# Single-residue swaps in a minibinder against an AbiEii/AbiGii family protein

The target was a nucleotidyl transferase AbiEii/AbiGii toxin family protein from Thermoleophilia.

Target sequence: MTLQEKLLELHRALATGGIAHAFGGAIALAYWTLDPRGTSDIDVNVFVPAGDASQALRALPQGVDQPAGTLETIARDAQIRLWWEETPVDLFFDAVPVHAAAARNRREVPFEGERIPVLGPTELAVFKAMVDRTRDWADIEAMIAAGTLDTDAARATLRTMLTDDDERFARLDEATRRAAR

Starting minibinder sequence: SYQIGDKTLIMAIKPDDDNPDKLFLVVALIDGKTMIMLSLIPYSEEIDSEAKLDEFLERNKDYINR

Modelled complex:
């Protein structure tokens, strides 16, 4: 199966199981940068508490391997990498209040002739700021340049998560300035 | 990129960031600040990219002609 076929089957399976979800990573980023991207992994937020993931795991397609200890890993880490053959499937579960905002703000977008839920630009940018890699700030800058990211909303969300003196506020300001050039 | 009426068509070969040997033919249609169609197709030298573009355009002709 191709990456896009796996992604759509995952979406349909979660939807059939009544599991709220949104795709992140390169798929979401393409829509908010207006720049299509290649990717070998599927990143998905599954909007259930990390301690309560069993129903979501039962909804997954049979091709997604679930080794012993999967549920315990999710309860501990609020995330896990599972494998669908050669394709990584990165699952992220609810652990902090921003996940509720991500569920509310997710957007339906057209993908491969269907509609799929993706993370909205605010929460995508917030998650990237929390990871804080150079590549993540380049991605945030590209979202600002595309005009899809409300930087005041992203800053307000970060203020609920970080101390006022965190260097990431200056990095957000710098990304905003660079995007305007 | 190409203009089709007031829409922008993008067709490109893009690697995966973590595995540069894995290539994708990406096709997107953009209307203003909205991506209205996205397709990712695994790419190899055997793929006829023009045929894949023609399939994409036919599948989406109603959106393109709006």
């Amino acid at each position: 199966m191709t990456l896009q076929e796996k992604l759509l089957e995952l979406h349909r399976a979660l939807a059939t199981g009544g599991i709220a979800h949104a795709f992140g990573g390169a798929i979401a980023l393409a829509y908010w940068t207006l720049d299509p991207r290649g990717t070998s992994d599927i990143d998905v937020n599954v909007f259930v508490p990390a301690g309560d993931a069993s129903q979501a795991l039962r909804a997954l397609p049979q091709g997604v391997d679930q080794p012993a200890g999967t549920l315990e890993t999710i309860a501990r880490d609020a995330q896990i990498r599972l494998w669908w053959e050669e394709t990584p499937v990165d699952l992220f579960f609810d652990a902090v209040p921003v996940h509720a905002a991500a569920a509310r703000n997710r957007r339906e977008v057209p993908f491969e002739g269907e509609r799929i839920p993706v993370l909205g630009p605010t929460e995508l940018a917030v998650f990237k700021a929390m990871v804080d890699r150079t590549r993540d700030w380049a991605d945030i800058e590209a979202m600002i340049a595309a005009g899809t990211l409300d930087t005041d909303a992203a800053r307000a969300t970060l203020r609920t998560m970080l101390t006022d003196d965190d260097e990431r506020f200056a990095r957000l300001d710098e990304a905003t300035r660079r995007a305007a050039r | 990129s190409y203009q089709i009426g007031d829409k922008t068509l993008i067709m490109a070969i893009k690697p995966d960031d973590d595995n540069p040997d894995k290539l994708f033919l990406v096709v997107a249609l953009i209307d203003g600040k909205t991506m209205i169609m996205l397709s990712l197709i695994p790419y190899s030298e055997e793929i006829d990219s023009e045929a894949k573009l023609d399939e994409f355009l036919e599948r989406n002709k109603d959106y393109i002609n709006r």

All structures and effects on binding were predicted computationally, and none was measured.

## 1. V26W

Engineered into the starting design, the V26W swap greatly loosened predicted binding to the target. Binder V26, on strand 3, had rested against target P36. The mutant could not be placed reliably on the target, so its contacts were unknown, although tryptophan was probably too bulky for the space valine filled.

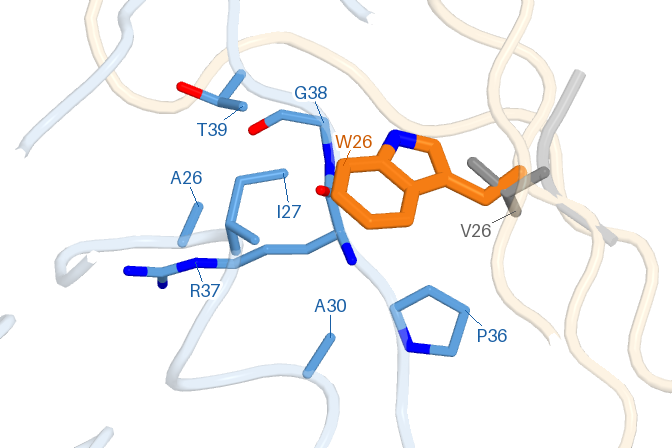
Binder V26W, with the old side chain in gray, the new one in orange and target residues, including I27, A30 and P36 to T39, in blue. The close-ups each come from a single predicted structure, whose polar contacts are dashed; the text follows the consensus of the predictions, so the two can differ.

## 2. P42E

When P42E was tried, modelled binding dropped. Binder P42, on strand 4, had lain against target T2, and no dependable arrangement emerged for the mutant complex. A flexible, charged side chain may have suited this site less than the compact proline ring. The starting design remained the running best.

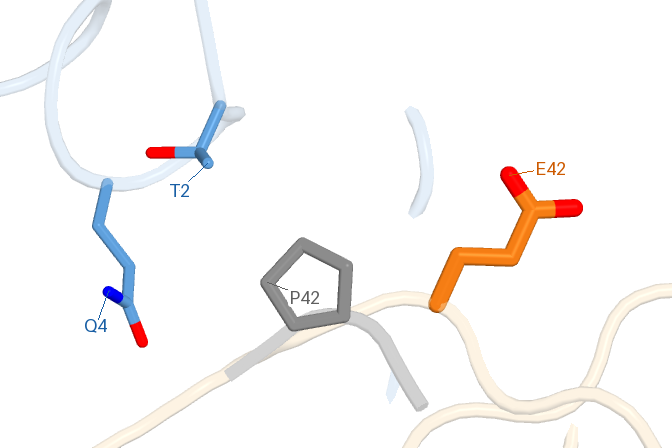
Binder P42E with target T2 and Q4.

## 3. M37D

For this binder, M37D helped predicted binding, and the mutant became the running best. On strand 4, methionine had packed against target P110, whereas aspartate hydrogen-bonded to the backbone of target G113. That bond plausibly anchored the strand better to this target loop.

Elsewhere, binder L40 and R59 gained packing against target Q4 and E112, respectively. Binder I10 and A28 lost their packing against target P36, as did binder M35 against target A30.

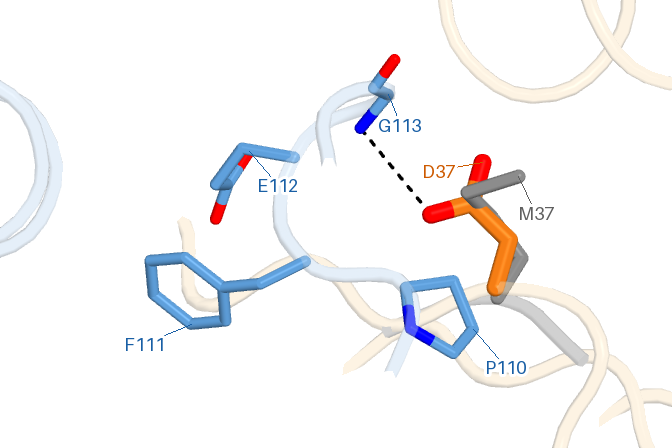
Binder M37D with target P110, F111, E112 and G113.

## 4. I30Y

Introduced into the running best, I30Y sharply weakened predicted binding and was discarded. The strand 3 tyrosine kept isoleucine's contact with target L34 and added a hydrogen bond to its backbone. Salt bridges appeared from binder D18 to target R135 and from binder R59 to target E112, whose backbone also bonded to binder D37. Only binder L40's packing against target Q4 was lost, so the contacts did not explain so large a decline.

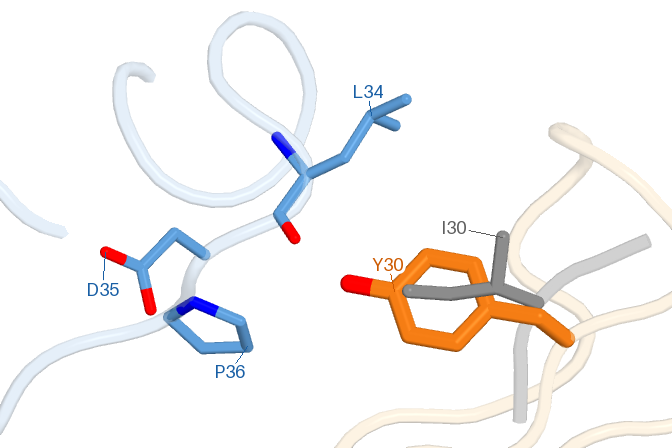
Binder I30Y with target L34, D35 and P36.

## 5. L40F

With L40F, computed binding fell. Binder L40, on strand 4, had made backbone hydrogen bonds to target Q4 and E112 while nestling against Q4 and F111. Phenylalanine kept all of these and also reached target I27 and P36. The wider contact brought no benefit, perhaps because the rigid ring crowded the site, and leucine stayed.

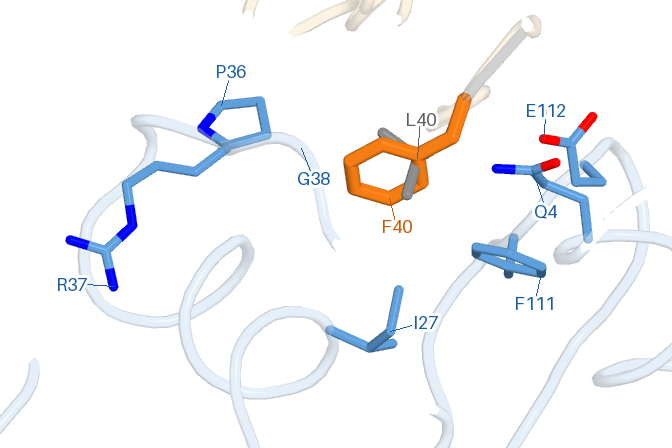
Binder L40F among target residues including Q4, I27, P36, F111 and E112.

## 6. V26M

The V26M swap strongly hindered predicted binding and was set aside. Methionine extended valine's contact with target P36 to R37 and G38. Binder D18 gained a salt bridge to target R135, while binder L40 stopped packing against target Q4. Together with the tryptophan mutant, this suggested that position 26 had little room for a longer side chain.

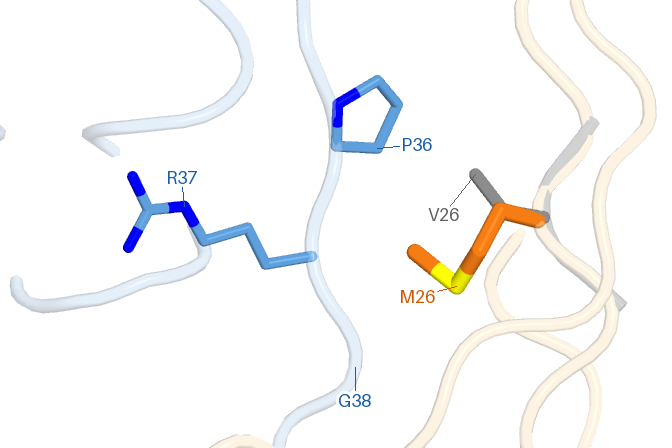
Binder V26M with target P36, R37 and G38.

## 7. D16L

Built into the running best, D16L loosened modelled binding and was not kept. Binder D16, in a loop, had touched target T39 and S40 and hydrogen-bonded to both the backbone and side chain of S40. Leucine lay along target G38 to S40 but could make neither bond, which probably accounted for the decline. Binder F24 also lost contact with target T39.

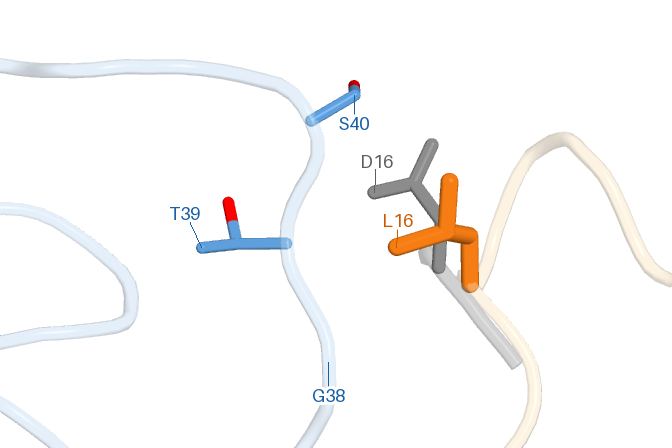
Binder D16L with target G38, T39 and S40.

## 8. K22H

When K22H was tried, predicted binding rose, and the swap joined M37D in the running best. The lysine in this binder loop had only grazed target S40 and E86, and histidine made similarly faint contact with S40 alone. These marginal contacts offered no clear reason for the gain.

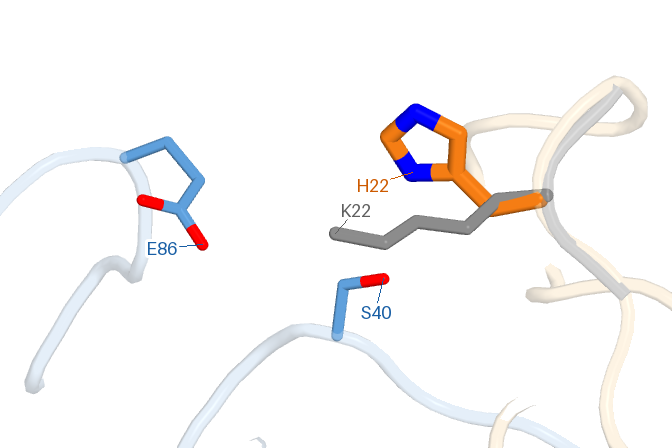
Binder K22H with target S40 and E86.

## 9. F24L

For this binder, F24L severely impaired computed binding and was rejected. Binder F24, on strand 3, had covered target G38 and T39, whereas leucine reached only G38. A new main-chain hydrogen bond between binder D17 and target G38 did not compensate. Glycine leaves the backbone exposed, and a flat aromatic ring probably fitted that surface better than a branched side chain.

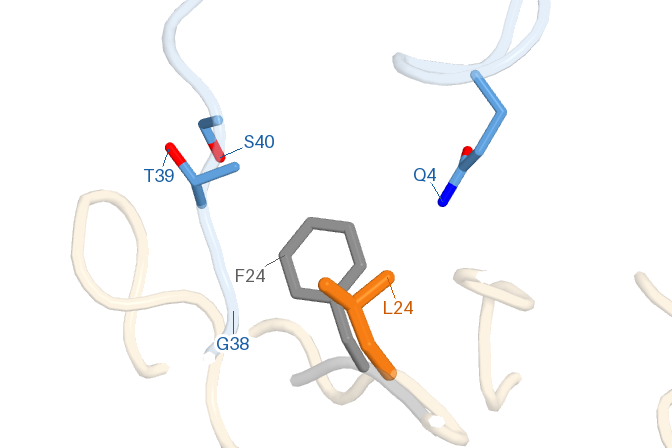
Binder F24L with target Q4, G38, T39 and S40.

## 10. F24Q

Placed in the running best, F24Q greatly weakened predicted binding. Glutamine replaced the ring's packing with a hydrogen bond to the backbone of target T39. Binder K33 gained contact with target L34, but binder D16 lost its packing against target T39 and its bond to the S40 backbone, and binder D17 lost a salt bridge to target R37. Phenylalanine, which was retained, may therefore also have supported the neighboring binder loop.

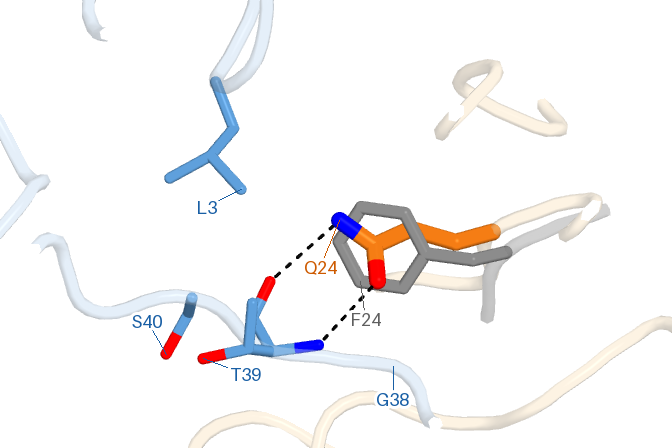
Binder F24Q with target L3, G38, T39 and S40.

## 11. A28V

With A28V, modelled binding dropped steeply, and alanine stayed. Binder A28, on strand 3, had only brushed target P36. The mutant's position on the target was too uncertain for its contacts to be read. One possibility was that valine's extra methyl groups prevented the strand from approaching closely.

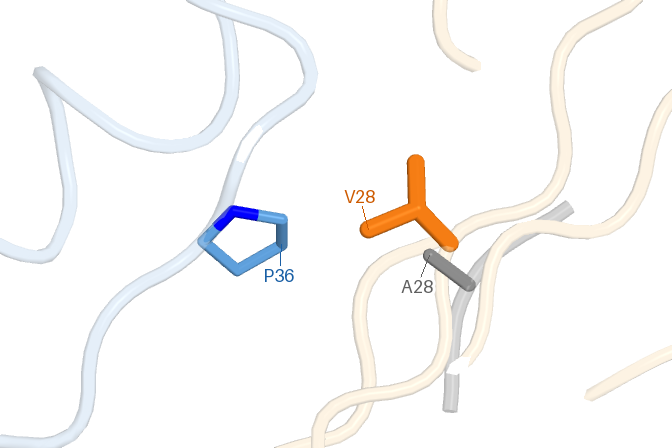
Binder A28V with target P36.

## 12. P42E

In the binder now carrying M37D and K22H, P42E again hindered predicted binding and was left out. Proline had rested against target T2 and Q4. Glutamate kept the T2 contact and hydrogen-bonded to the backbone of target L3, but gave up Q4. The new bond apparently did not make up for proline's fit or rigidity.

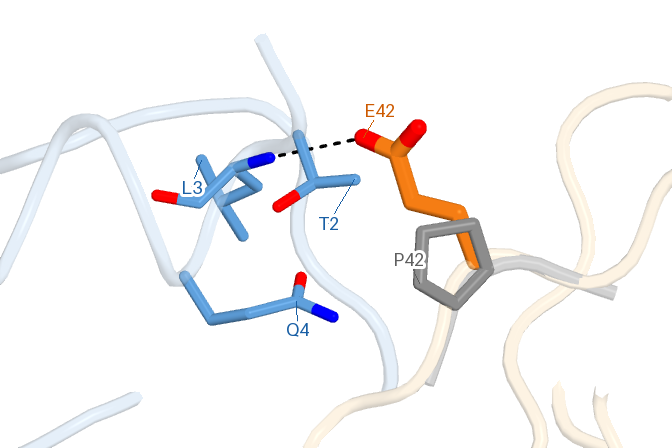
Binder P42E with target T2, L3 and Q4.

## 13. L40N

Engineered into the running best, L40N loosened predicted binding by a wide margin and was discarded. Leucine had sat against target F111, with its backbone bonded to target Q4 and E112. The asparagine mutant gave no trustworthy binding geometry. Considered alongside L40F, this suggested a need for a nonpolar side chain of moderate size.

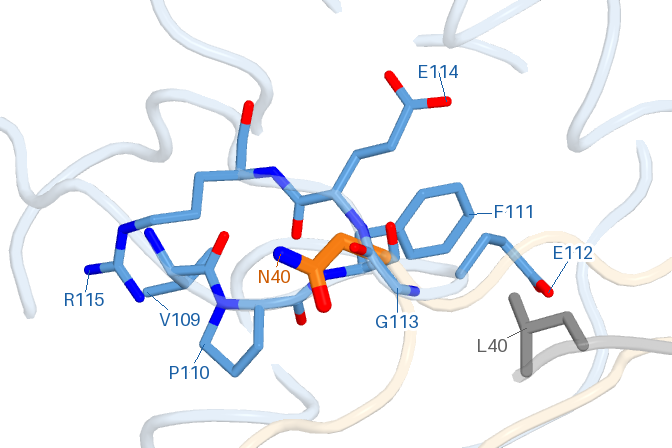
Binder L40N, with the mutant laid onto the earlier design's pose, beside target V109 to R115.

## 14. D17P

When D17P was tried, computed binding rose, and the mutant became the running best. The loop aspartate had formed salt bridges with target R37 and R135, whereas proline simply leaned against R37. Binder P15 gained a main-chain hydrogen bond with target G38, binder D16 shifted packing from target S40 to G38, and binder K33 met target L34.

Binder D18 also no longer sat near the like-charged target D41. Proline may have held the loop in a shape whose backbone pairing and reduced repulsion outweighed the lost salt bridges.

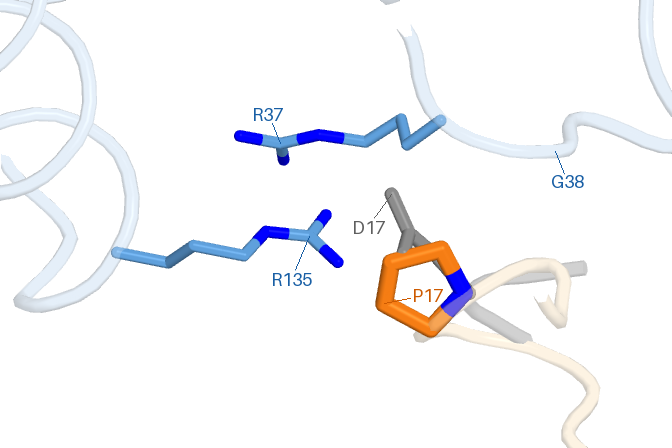
Binder D17P with target R37, G38 and R135.

## 15. S39A

For this binder, S39A hindered predicted binding and was not adopted. Binder S39, on strand 4, had hydrogen-bonded to target E112, which alanine scarcely reached. Binder D37 gained a bond to the backbone of that glutamate, but this apparently could not replace the one made by the serine hydroxyl.

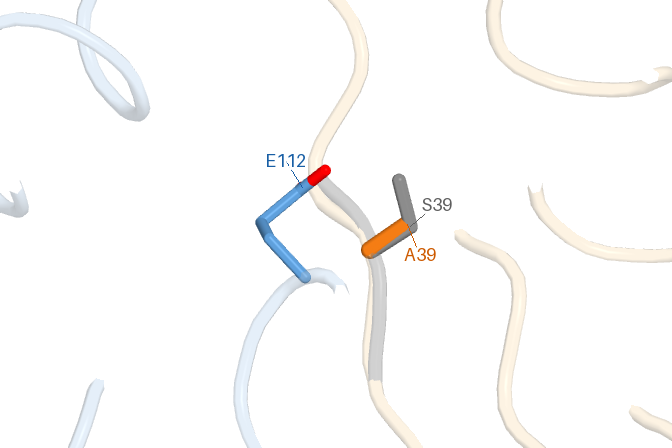
Binder S39A with target E112.

## 16. D37V

Introduced into the running best, D37V greatly loosened modelled binding. Valine lost the hydrogen bond to the backbone of target G113 and only skimmed target P110 and E112. Binder M35 gained contact with target A30 and P36, but binder I30 and K33 left target L34, and binder L40 left target F111. Aspartate was kept, and its advantage over both methionine and valine pointed to the value of a hydrogen-bond acceptor here.

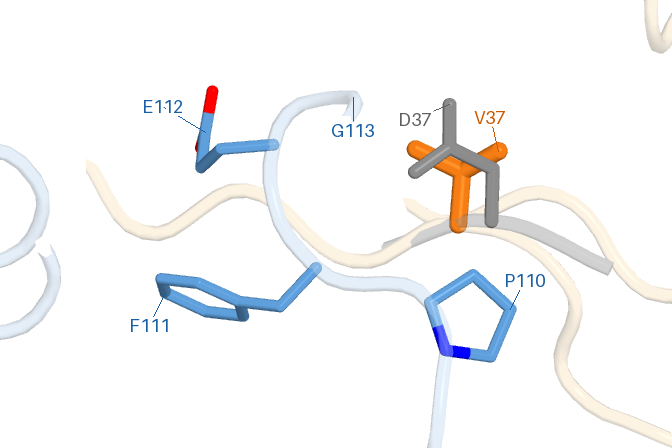
Binder D37V with target P110, F111, E112 and G113.

## 17. R59S

With R59S, predicted binding fell sharply, and arginine stayed. From helix 1, binder R59 had lain against target E112 and G113 and formed a salt bridge with E112. Serine made no lasting target contact. Binder M35 gained contact with target A30, while binder K33 lost target L34 and binder D37 lost its bond to target G113. The long, positive side chain probably helped secure this target loop against strand 4.

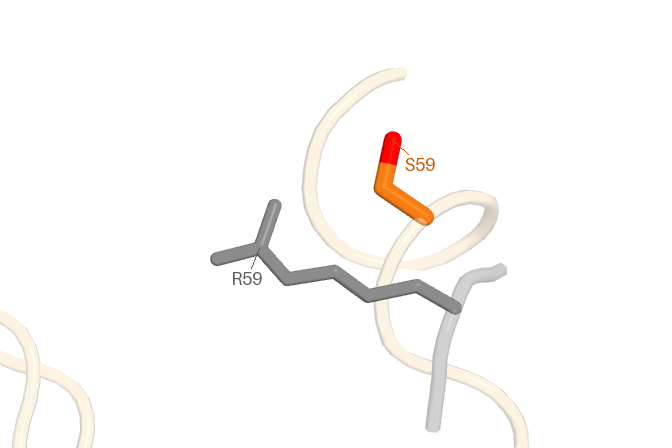
Binder R59S, with the old binder laid onto the new pose and no target residue close enough to be drawn.

## The final design and what the predictions favored

The best design overall carried M37D, K22H and D17P, and was predicted to bind far better than the starting design, with a confidently modelled interface.

Final sequence: SYQIGDKTLIMAIKPDPDNPDHLFLVVALIDGKTMIDLSLIPYSEEIDSEAKLDEFLERNKDYINR

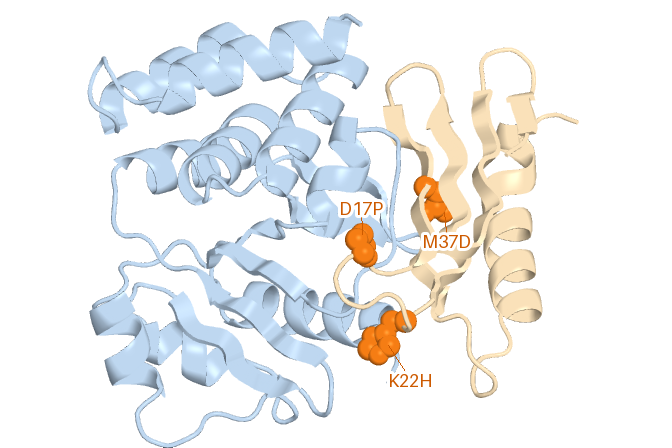
The whole final complex, with the target in pale blue, the binder in pale orange and the side chains that differ from the start as orange spheres.

The predictions favored a binder that held two target loops. At target F111 to G113, binder L38 and L40 supplied backbone hydrogen bonds and nonpolar packing. The preferred polar partners around them were aspartate at binder position 37 for the target G113 backbone, and serine at 39 and arginine at 59 for target E112. Leucine at 40 and proline at 42 were favored beside the target's N-terminus.

Along target L34 to S40, the predictions favored an aromatic ring at binder position 24, small side chains at 26 and 28, and isoleucine over tyrosine at 30. The adjoining binder loop did best with proline at 17, aspartate at 16 and histidine at 22, the last two both hydrogen-bonding to target S40 in the final model. Binder K14 and D18 formed salt bridges with target D35 and R135, respectively, although neither was varied.

The changes to avoid, according to the predictions, were added bulk at binder positions 26, 28, 30 and 40, loss of the ring at 24, asparagine at 40 or glutamate at 42, and removal of the hydrogen-bonding or charged groups at 16, 37, 39 and 59. Additional contacts alone were a poor guide, and modelled binding favored side chains whose size and polarity matched the nearby target surface.